Biochemist: The target is a BlaI/MecI/CopY family transcriptional regulator from Peptostreptococcaceae: MNFNIKRLPDGEFSIMKIIWGLNPPITTHDISQSSNFDVNLKPQTVLTILARLTEKGFLTSERKGKERLYTPIISEKEYLDIETGDFLHRYSGNSMGSLIKTLCNESKLTKQDLDDLKIWFSKKE

The starting design is a 63-residue minibinder: PPSPEERREIDAERFAYEAMLEIFGLPTPREAGISVREFLAGLTPVQAERARRIYREALRRLQ

The predicted pose of the binder on its target:
Amino acid sequence: MNFNIKRLPDGEFSIMKIIWGLNPPITTHDISQSSNFDVNLKPQTVLTILARLTEKGFLTSERKGKERLYTPIISEKEYLDIETGDFLHRYSGNSMGSLIKTLCNESKLTKQDLDDLKIWFSKKE
Amino acid sequence: PPSPEERREIDAERFAYEAMLEIFGLPTPREAGISVREFLAGLTPVQAERARRIYREALRRLQ
């Protein structure tokens, strides 16, 4: 399986989140105009990230004149489905019970927080 | 005290919450200076769908 996905580094994930919110094909200018873009990222860093995402199979690119156009291959839904499955697989068997006990003992969740979780999970959607 | 079924639900809710933080690469709501309620309201539809999937799977495994 070519999709034994590791979690994307934070910088790469941040750029993919922007791309998934845009209409392909996408330029670096489109990315830099997003309200979620970290204005402290230098253009060369953005180009390096895009090259890594292309190499990892998240994007394709093609040249149109002096610019590169990017198109996502993997959707946000597909990425999160893979990560969700990998996460759950890692905790299959007996480890889920142990993890939950640890979380209960080390969690800083208040009663209000637990009530908020309960309400949210009890709703459809 | 919560019934066994209620305890199972609480455990699944806590597990799904922690999994979301790890999978989405997010700081805890406390570290981000927001409430859990605000964190939940800020989830995208895809993130919310994944969270509910994790919750259902945890329920199934916990019985």
């Amino acid at each position: 399986m070519n999709f034994n996905i590791k979690r994307l580094p934070d910088g790469e994930f941040s750029i993919m989140k922007i791309i998934w919110g845009l209409n392909p094909p996408i330029t670096t200018h489109d990315i830099s105009q997003s309200s979620n873009f970290d204005v402290n990222l230098k253009p060369q860093t953005v180009l390096t990230i895009l090259a890594r995402l292309t190499e990892k199979g998240f994007l394709t690119s093609e040249r149109k004149g002096k610019e590169r156009l990017y198109t996502p291959i993997i959707s946000e839904k597909e990425y999160l489905d893979i990560e969700t499955g990998d996460f759950l697989h890692r905790y299959s068997g007996n480890s889920m019970g142990s993890l939950i006990k640890t979380l209960c003992n080390e969690s800083k969740l208040t009663k209000q927080d637990l009530d908020d979780l309960k309400i949210w999970f009890s709703k459809k959607e | 005290p919560p019934s066994p079924e209620e305890r199972r639900e609480i455990d699944a809710e806590r597990f799904a919450y922690e999994a979301m933080l790890e999978i989405f690469g997010l700081p805890t709501p406390r570290e981000a200076g927001i409430s859990v309620r605000e964190f939940l309201a800020g989830l995208t539809p895809v993130q919310a769908e994944r969270a509910r999937r994790i919750y259902r799977e945890a329920l199934r495994r916990l019985q």

How does it sit?

Structural biologist: Every structure and outcome here is predicted, and none is measured. On the binder's first helix, Phe15 nestles among the target's Phe87, Leu88, Met96, Leu99 and Ile100. The second helix meets target Leu117 and Trp120, and the third reaches Trp120 too, while forming salt bridges with target Asp81.

Biochemist: Each round changes the best binder so far, the template. First comes glutamine in place of Glu49, which has no lasting target contact from the third helix. Does that give the target a stronger partner?

Structural biologist: No, a roughly equivalent one is predicted, so the template stays. Gln49 only grazes target Lys17 and Glu125, probably too little to matter.

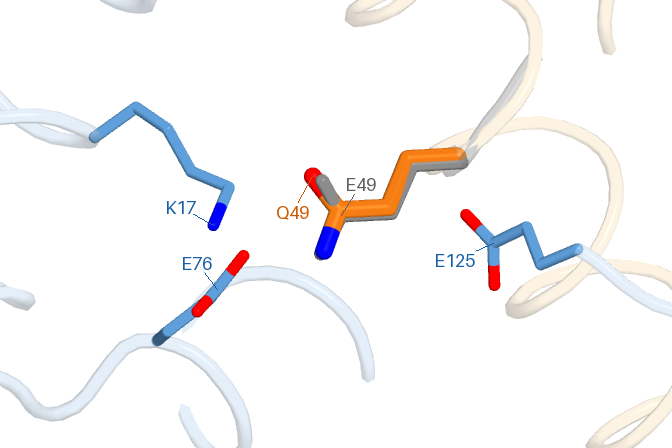
Glutamine (orange) in place of Glu49 (gray), with target Lys17, Glu76 and Glu125 in blue. In every panel, a dashed line is a polar contact in that particular model; the text follows the consensus of the predictions, so the two can differ.

Biochemist: Methionine in place of Glu13, which lies against target Lys118 and Phe121 from the first helix: gain, loss or wash?

Structural biologist: A predicted gain, and the new template. Met13 keeps both neighbors and adds target Leu117, so a flexible nonpolar chain seems to suit this greasy patch better than a carboxylate.

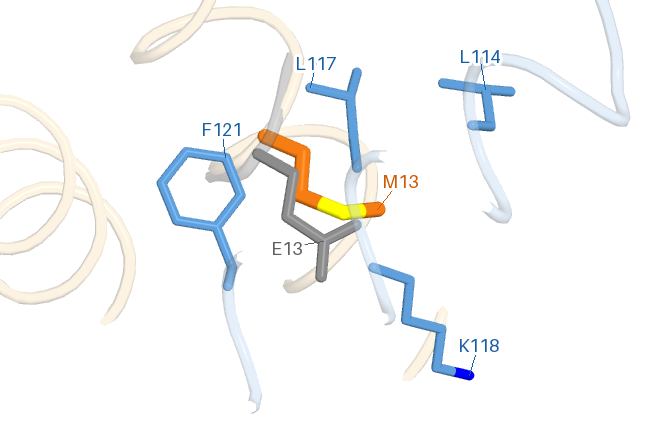
Methionine in place of Glu13, with target Leu114, Leu117, Lys118 and Phe121.

Biochemist: Next is tyrosine in place of Ile23, on target Glu83 and Phe87, with serine in place of Ala51, on target Trp120. Is binding predicted to be stronger?

Structural biologist: No, it is modelled as far weaker. Tyr23 hydrogen-bonds to Glu83 and Ser51 still meets Trp120, but the binder shifts and its Phe15 loses Phe87. Either the added bulk or the added polarity could be responsible.

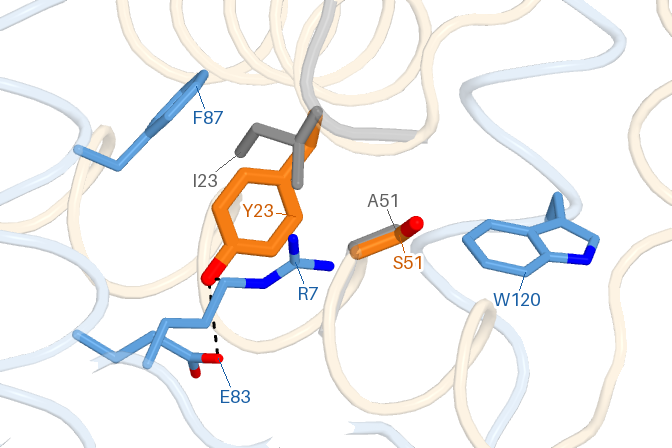
Tyrosine and serine in place of Ile23 and Ala51, with target Arg7, Glu83, Phe87 and Trp120.

Biochemist: Is arginine in place of Tyr17, whose ring rests on target Leu109 and Leu117, an upgrade?

Structural biologist: No, a large predicted downgrade. The binder cannot be placed reliably, so its contacts are unknown. Presumably those leucines favor an aromatic ring over a charge.

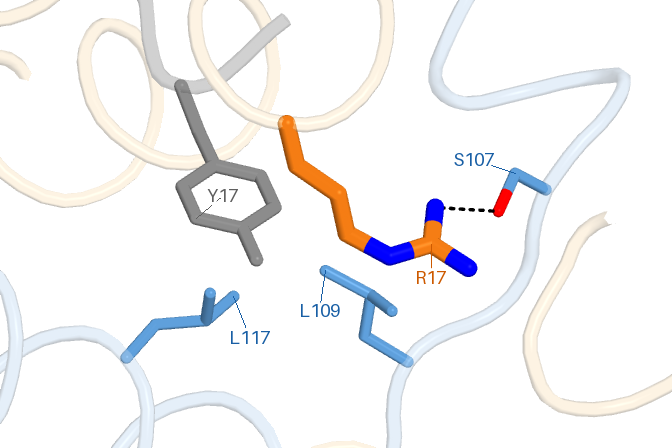
Arginine in place of Tyr17, with target Ser107, Leu109 and Leu117.

Biochemist: Take methionines in place of Ala19, facing target Phe87, and Leu40, facing target Leu117 and Trp120. Will that bind worse?

Structural biologist: Yes, worse, by prediction. Met19 adds target Phe3 and Met40 adds target Phe121, but binder Phe15 loses target Phe87 and Tyr91. The longer chains may disturb existing packing, though neither is isolated here.

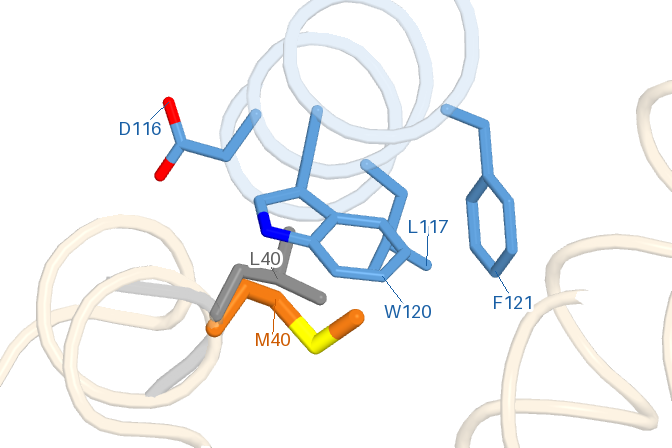
Methionine in place of Leu40, with target Asp116, Leu117, Trp120 and Phe121.

Biochemist: Now glycine in place of Ala16, against target Phe121, and methionine in place of Phe24, which touches target Leu80 and bonds through its backbone to target Lys17. A stronger partner?

Structural biologist: No, a weaker one is expected. Gly16 makes no stable contact, the Met24 backbone bonds to target Arg7, and the binder moves. Both changes remove packing, and glycine may also loosen the first helix.

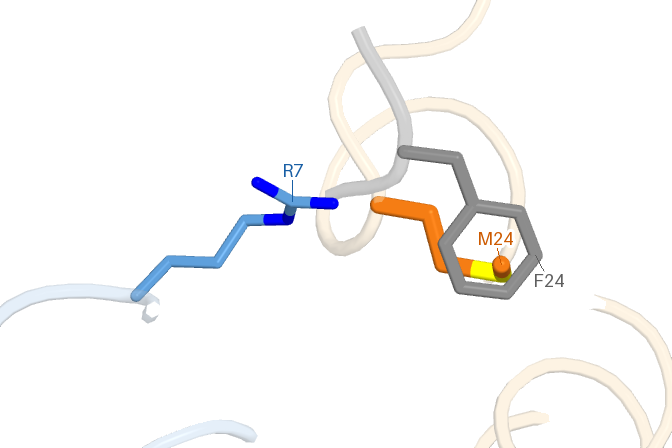
Methionine in place of Phe24, with target Arg7.

Biochemist: This round has valine in place of Glu18, on target Leu103, and arginines in place of loop residues Gly25 and Leu26. The Gly25 backbone bonds to target Lys17, while Leu26 has no regular partner. Gain, loss or wash?

Structural biologist: A computed gain, so all three join the template. Val18 keeps Leu103, and Arg26 stays unengaged. Arg25 forms salt bridges with the target's Asp10 and Glu83, hydrogen-bonds to its Tyr79 and Leu8 backbone, and lies against its Phe13 and, despite the shared charge, Arg7. That network plausibly helps, but this round cannot divide the credit.

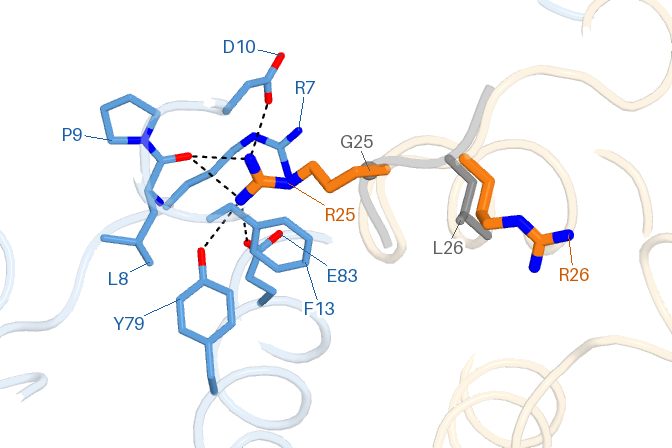
Arginines in place of Gly25 and Leu26, with target Arg7, Leu8, Asp10, Phe13, Tyr79 and Glu83.

Biochemist: With aspartate in place of Arg25, the center of that network, and histidine in place of Ala58, on target Met96, is stronger binding predicted?

Structural biologist: No, far weaker binding is predicted. Asp25 merely brushes target Asp10, His58 adds target Ile100, and the binder repositions. An acid probably fares badly near two target acids, though histidine's bulk may contribute.

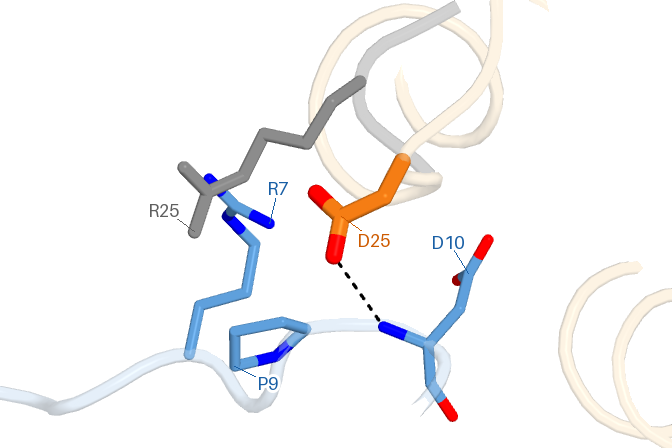
Aspartate in place of Arg25, with target Arg7, Pro9 and Asp10.

Biochemist: Is alanine in place of Val46, which skims target Lys77 and Leu80 from the third helix, an upgrade?

Structural biologist: No, a sideways move in the predictions, and it isn't kept. Ala46 still skims Leu80, suggesting that valine's extra carbons do little here.

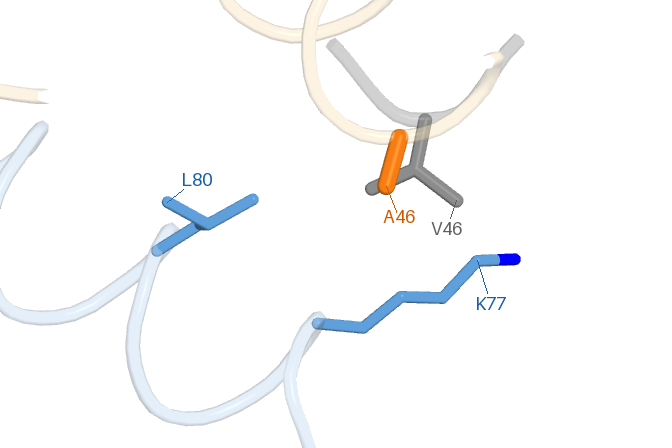
Alanine in place of Val46, with target Lys77 and Leu80.

Biochemist: Will tyrosine in place of Ala16, the small residue against target Phe121, make binding worse?

Structural biologist: Yes, predicted binding is far worse. Tyr16 reaches target Leu117 and Phe121, but binder Met13 and Met20 lose Phe121, and binder Tyr17 loses Leu117. The ring seems to crowd out its own neighbors.

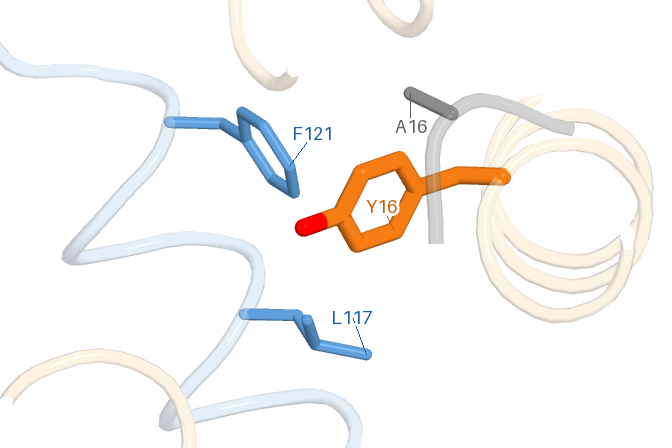
Tyrosine in place of Ala16, with target Leu117 and Phe121.

Biochemist: Consider valine in place of Ile23, on target Glu83 and Phe87, plus isoleucine in place of Arg25, which bridges target Asp10 and Glu83. Does the target get a stronger partner?

Structural biologist: No, a weaker one, as modelled. Val23 keeps both contacts. Ile25 touches target Arg7 and Phe13 without salt bridges or hydrogen bonds, which is the likelier cost, although valine may share the blame.

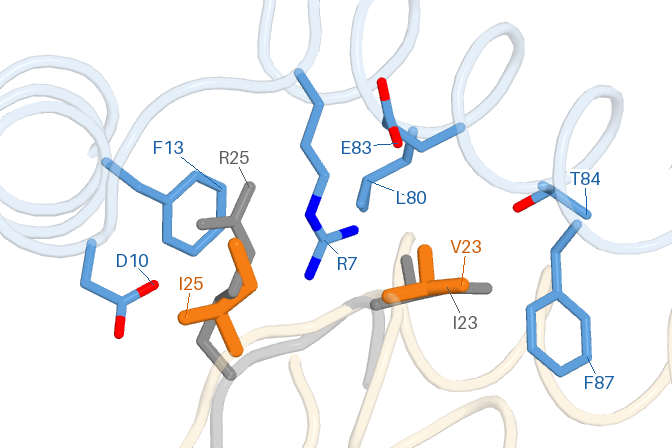
Valine and isoleucine in place of Ile23 and Arg25, with target Arg7, Asp10, Phe13, Glu83 and Phe87.

Biochemist: Alanine in place of the lightly engaged Val46 returns, with threonine in place of Arg50, which pairs with target Asp81 but presses against target Lys77. Gain, loss or wash?

Structural biologist: A predicted gain, and both enter the template. Thr50 rests on target Leu80, Ala46 settles against target Glu76 and Lys77, and binder Thr44 hydrogen-bonds to Glu76. Alanine alone makes little difference, so threonine appears decisive, at least in this pairing, perhaps by removing a bulky positive charge beside Lys77.

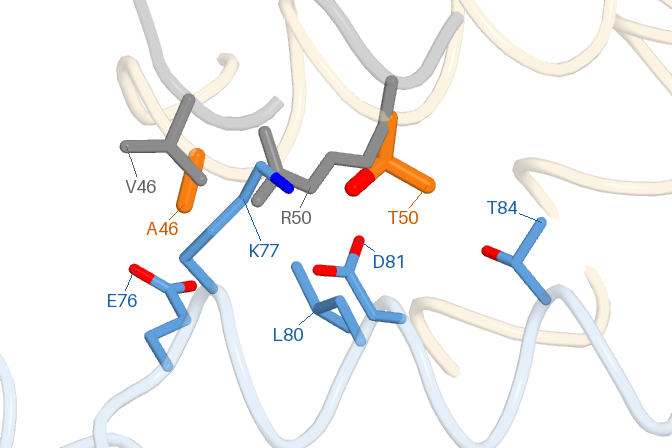
Alanine and threonine in place of Val46 and Arg50, with target Glu76, Lys77, Leu80 and Asp81.

Biochemist: Is methionine in place of Arg25, the partner of target Asp10, Tyr79 and Glu83, predicted to strengthen binding?

Structural biologist: No, it is computed to weaken it. Met25 finds no lasting contact, which suggests that length and flexibility cannot substitute for arginine's charged tip.

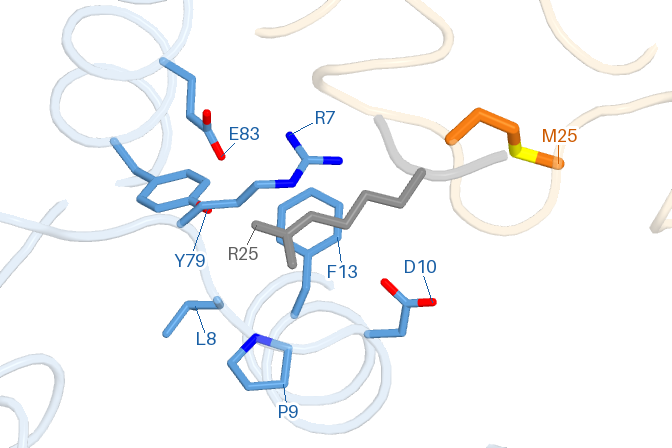
Methionine in place of Arg25, with target Asp10, Tyr79 and Glu83.

Biochemist: Is tryptophan in place of that same Arg25 an upgrade?

Structural biologist: No, a predicted downgrade. Trp25 lies on target Arg7 and Phe13 but makes none of the polar links. Packing alone apparently falls short here.

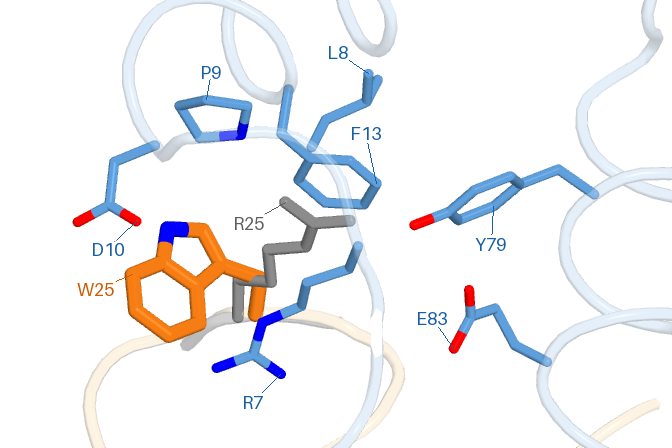
Tryptophan in place of Arg25, with target Arg7, Asp10, Phe13 and Glu83.

Biochemist: Now tyrosine in place of Phe24 and isoleucine in place of Thr50, both on target Leu80, with leucine in place of Ile54, on target Thr84. Will this bind worse?

Structural biologist: No, about equally by prediction, so the template holds. Tyr24 keeps Leu80, Ile50 adds target Asp81 and Thr84, and Leu54 adds target Leu88. Binder Phe15, Val18 and Ile23 give up some packing, possibly cancelling those gains.

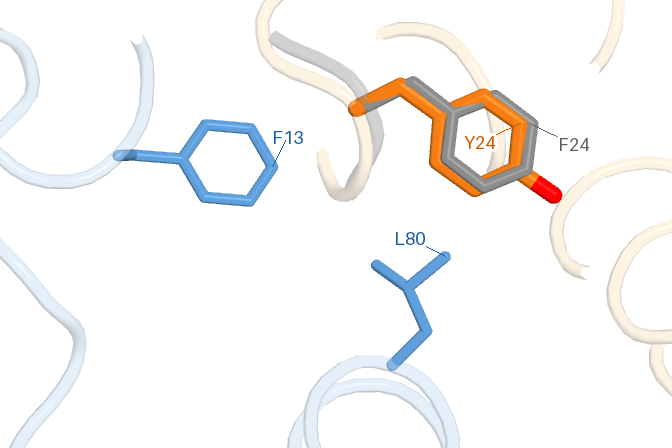
Tyrosine in place of Phe24, with target Phe13 and Leu80.

Biochemist: What about leucine in place of Ile23, on target Glu83 and Phe87, with glutamine in place of Thr50, on target Leu80? A stronger partner?

Structural biologist: No, an equivalent one is expected, and neither change is kept. Leu23 adds target Thr84, and Gln50 hydrogen-bonds to target Asp81 and Thr84. However, binder Arg25 loses its salt bridge to Glu83, so the trade may be even.

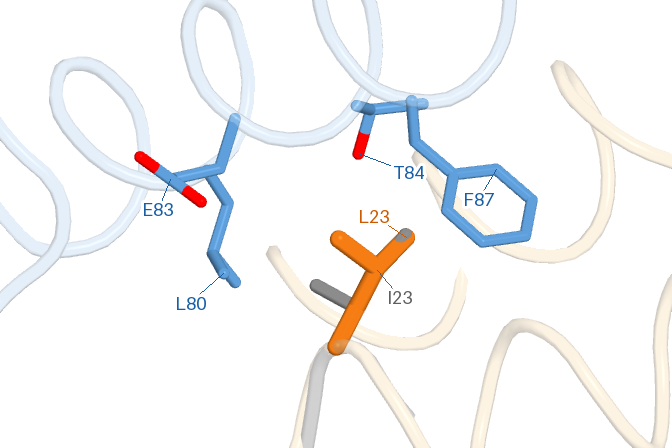
Leucine in place of Ile23, with target Leu80, Glu83, Thr84 and Phe87.

Biochemist: Tyrosine in place of Ala19, which faces target Phe87 from the first helix: gain, loss or wash?

Structural biologist: A predicted loss. Tyr19 keeps Phe87 and hydrogen-bonds to target Thr84, but binder Phe15, Val18 and Glu22 lose target Leu88, Leu99 and Phe87, respectively. Extra bulk here probably costs more than the new bond returns.

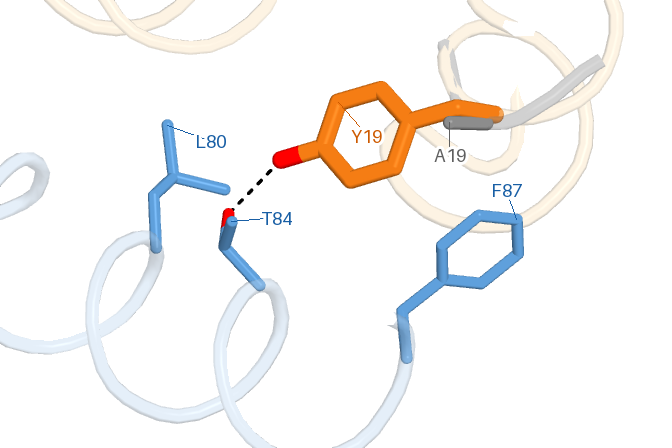
Tyrosine in place of Ala19, with target Leu80, Thr84 and Phe87.

Biochemist: Which design comes out best overall?

Structural biologist: The template from round twelve, which carries Met13, Val18, Arg25, Arg26, Ala46 and Thr50. It is predicted to be far better than the starting design, and its interface is modelled with confidence.

Its sequence is: PPSPEERREIDAMRFAYVAMLEIFRRPTPREAGISVREFLAGLTPAQAETARRIYREALRRLQ

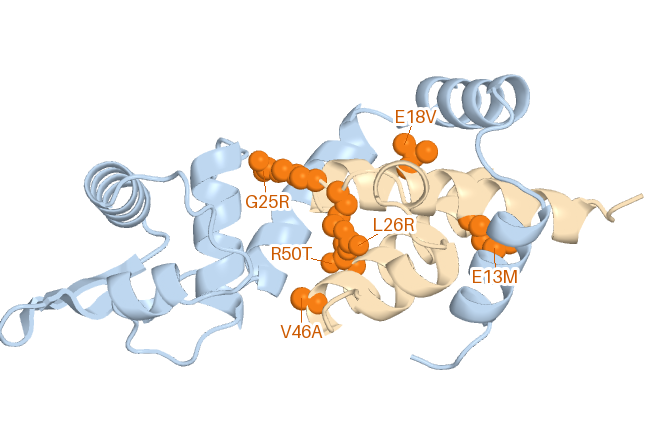
The final complex, with the target pale blue, the binder pale orange and the side chains that differ from the start as orange spheres.

Biochemist: So what does this target want from a binder?

Structural biologist: The predictions favor a largely nonpolar first helix, with Phe15 in the target's patch around Phe87 and Met96, Met13 on target Leu117 and Phe121, and Tyr17 on target Leu109 and Leu117. Binder Leu40, Leu43, Ala48 and Ala51 gather around target Trp120. Between the large side chains, binder positions 16 and 19 do best as alanine among the residues tried.

In the loop, the predictions favor arginine at binder position 25, where it reaches target Asp10 and Glu83, and every variant replacing it fares worse. At binder position 50 they favor an uncharged residue on target Leu80, alongside Ala46. Threonine serves, and combinations containing isoleucine or glutamine are comparable.

They argue against bulk at binder positions 16 and 19, arginine at 17, and nonpolar residues at 25. Glycine at 16, tyrosine at 23 and aspartate at 25 are also suspect, though each appears only with another change. A new contact is best judged together with what its neighbors lose.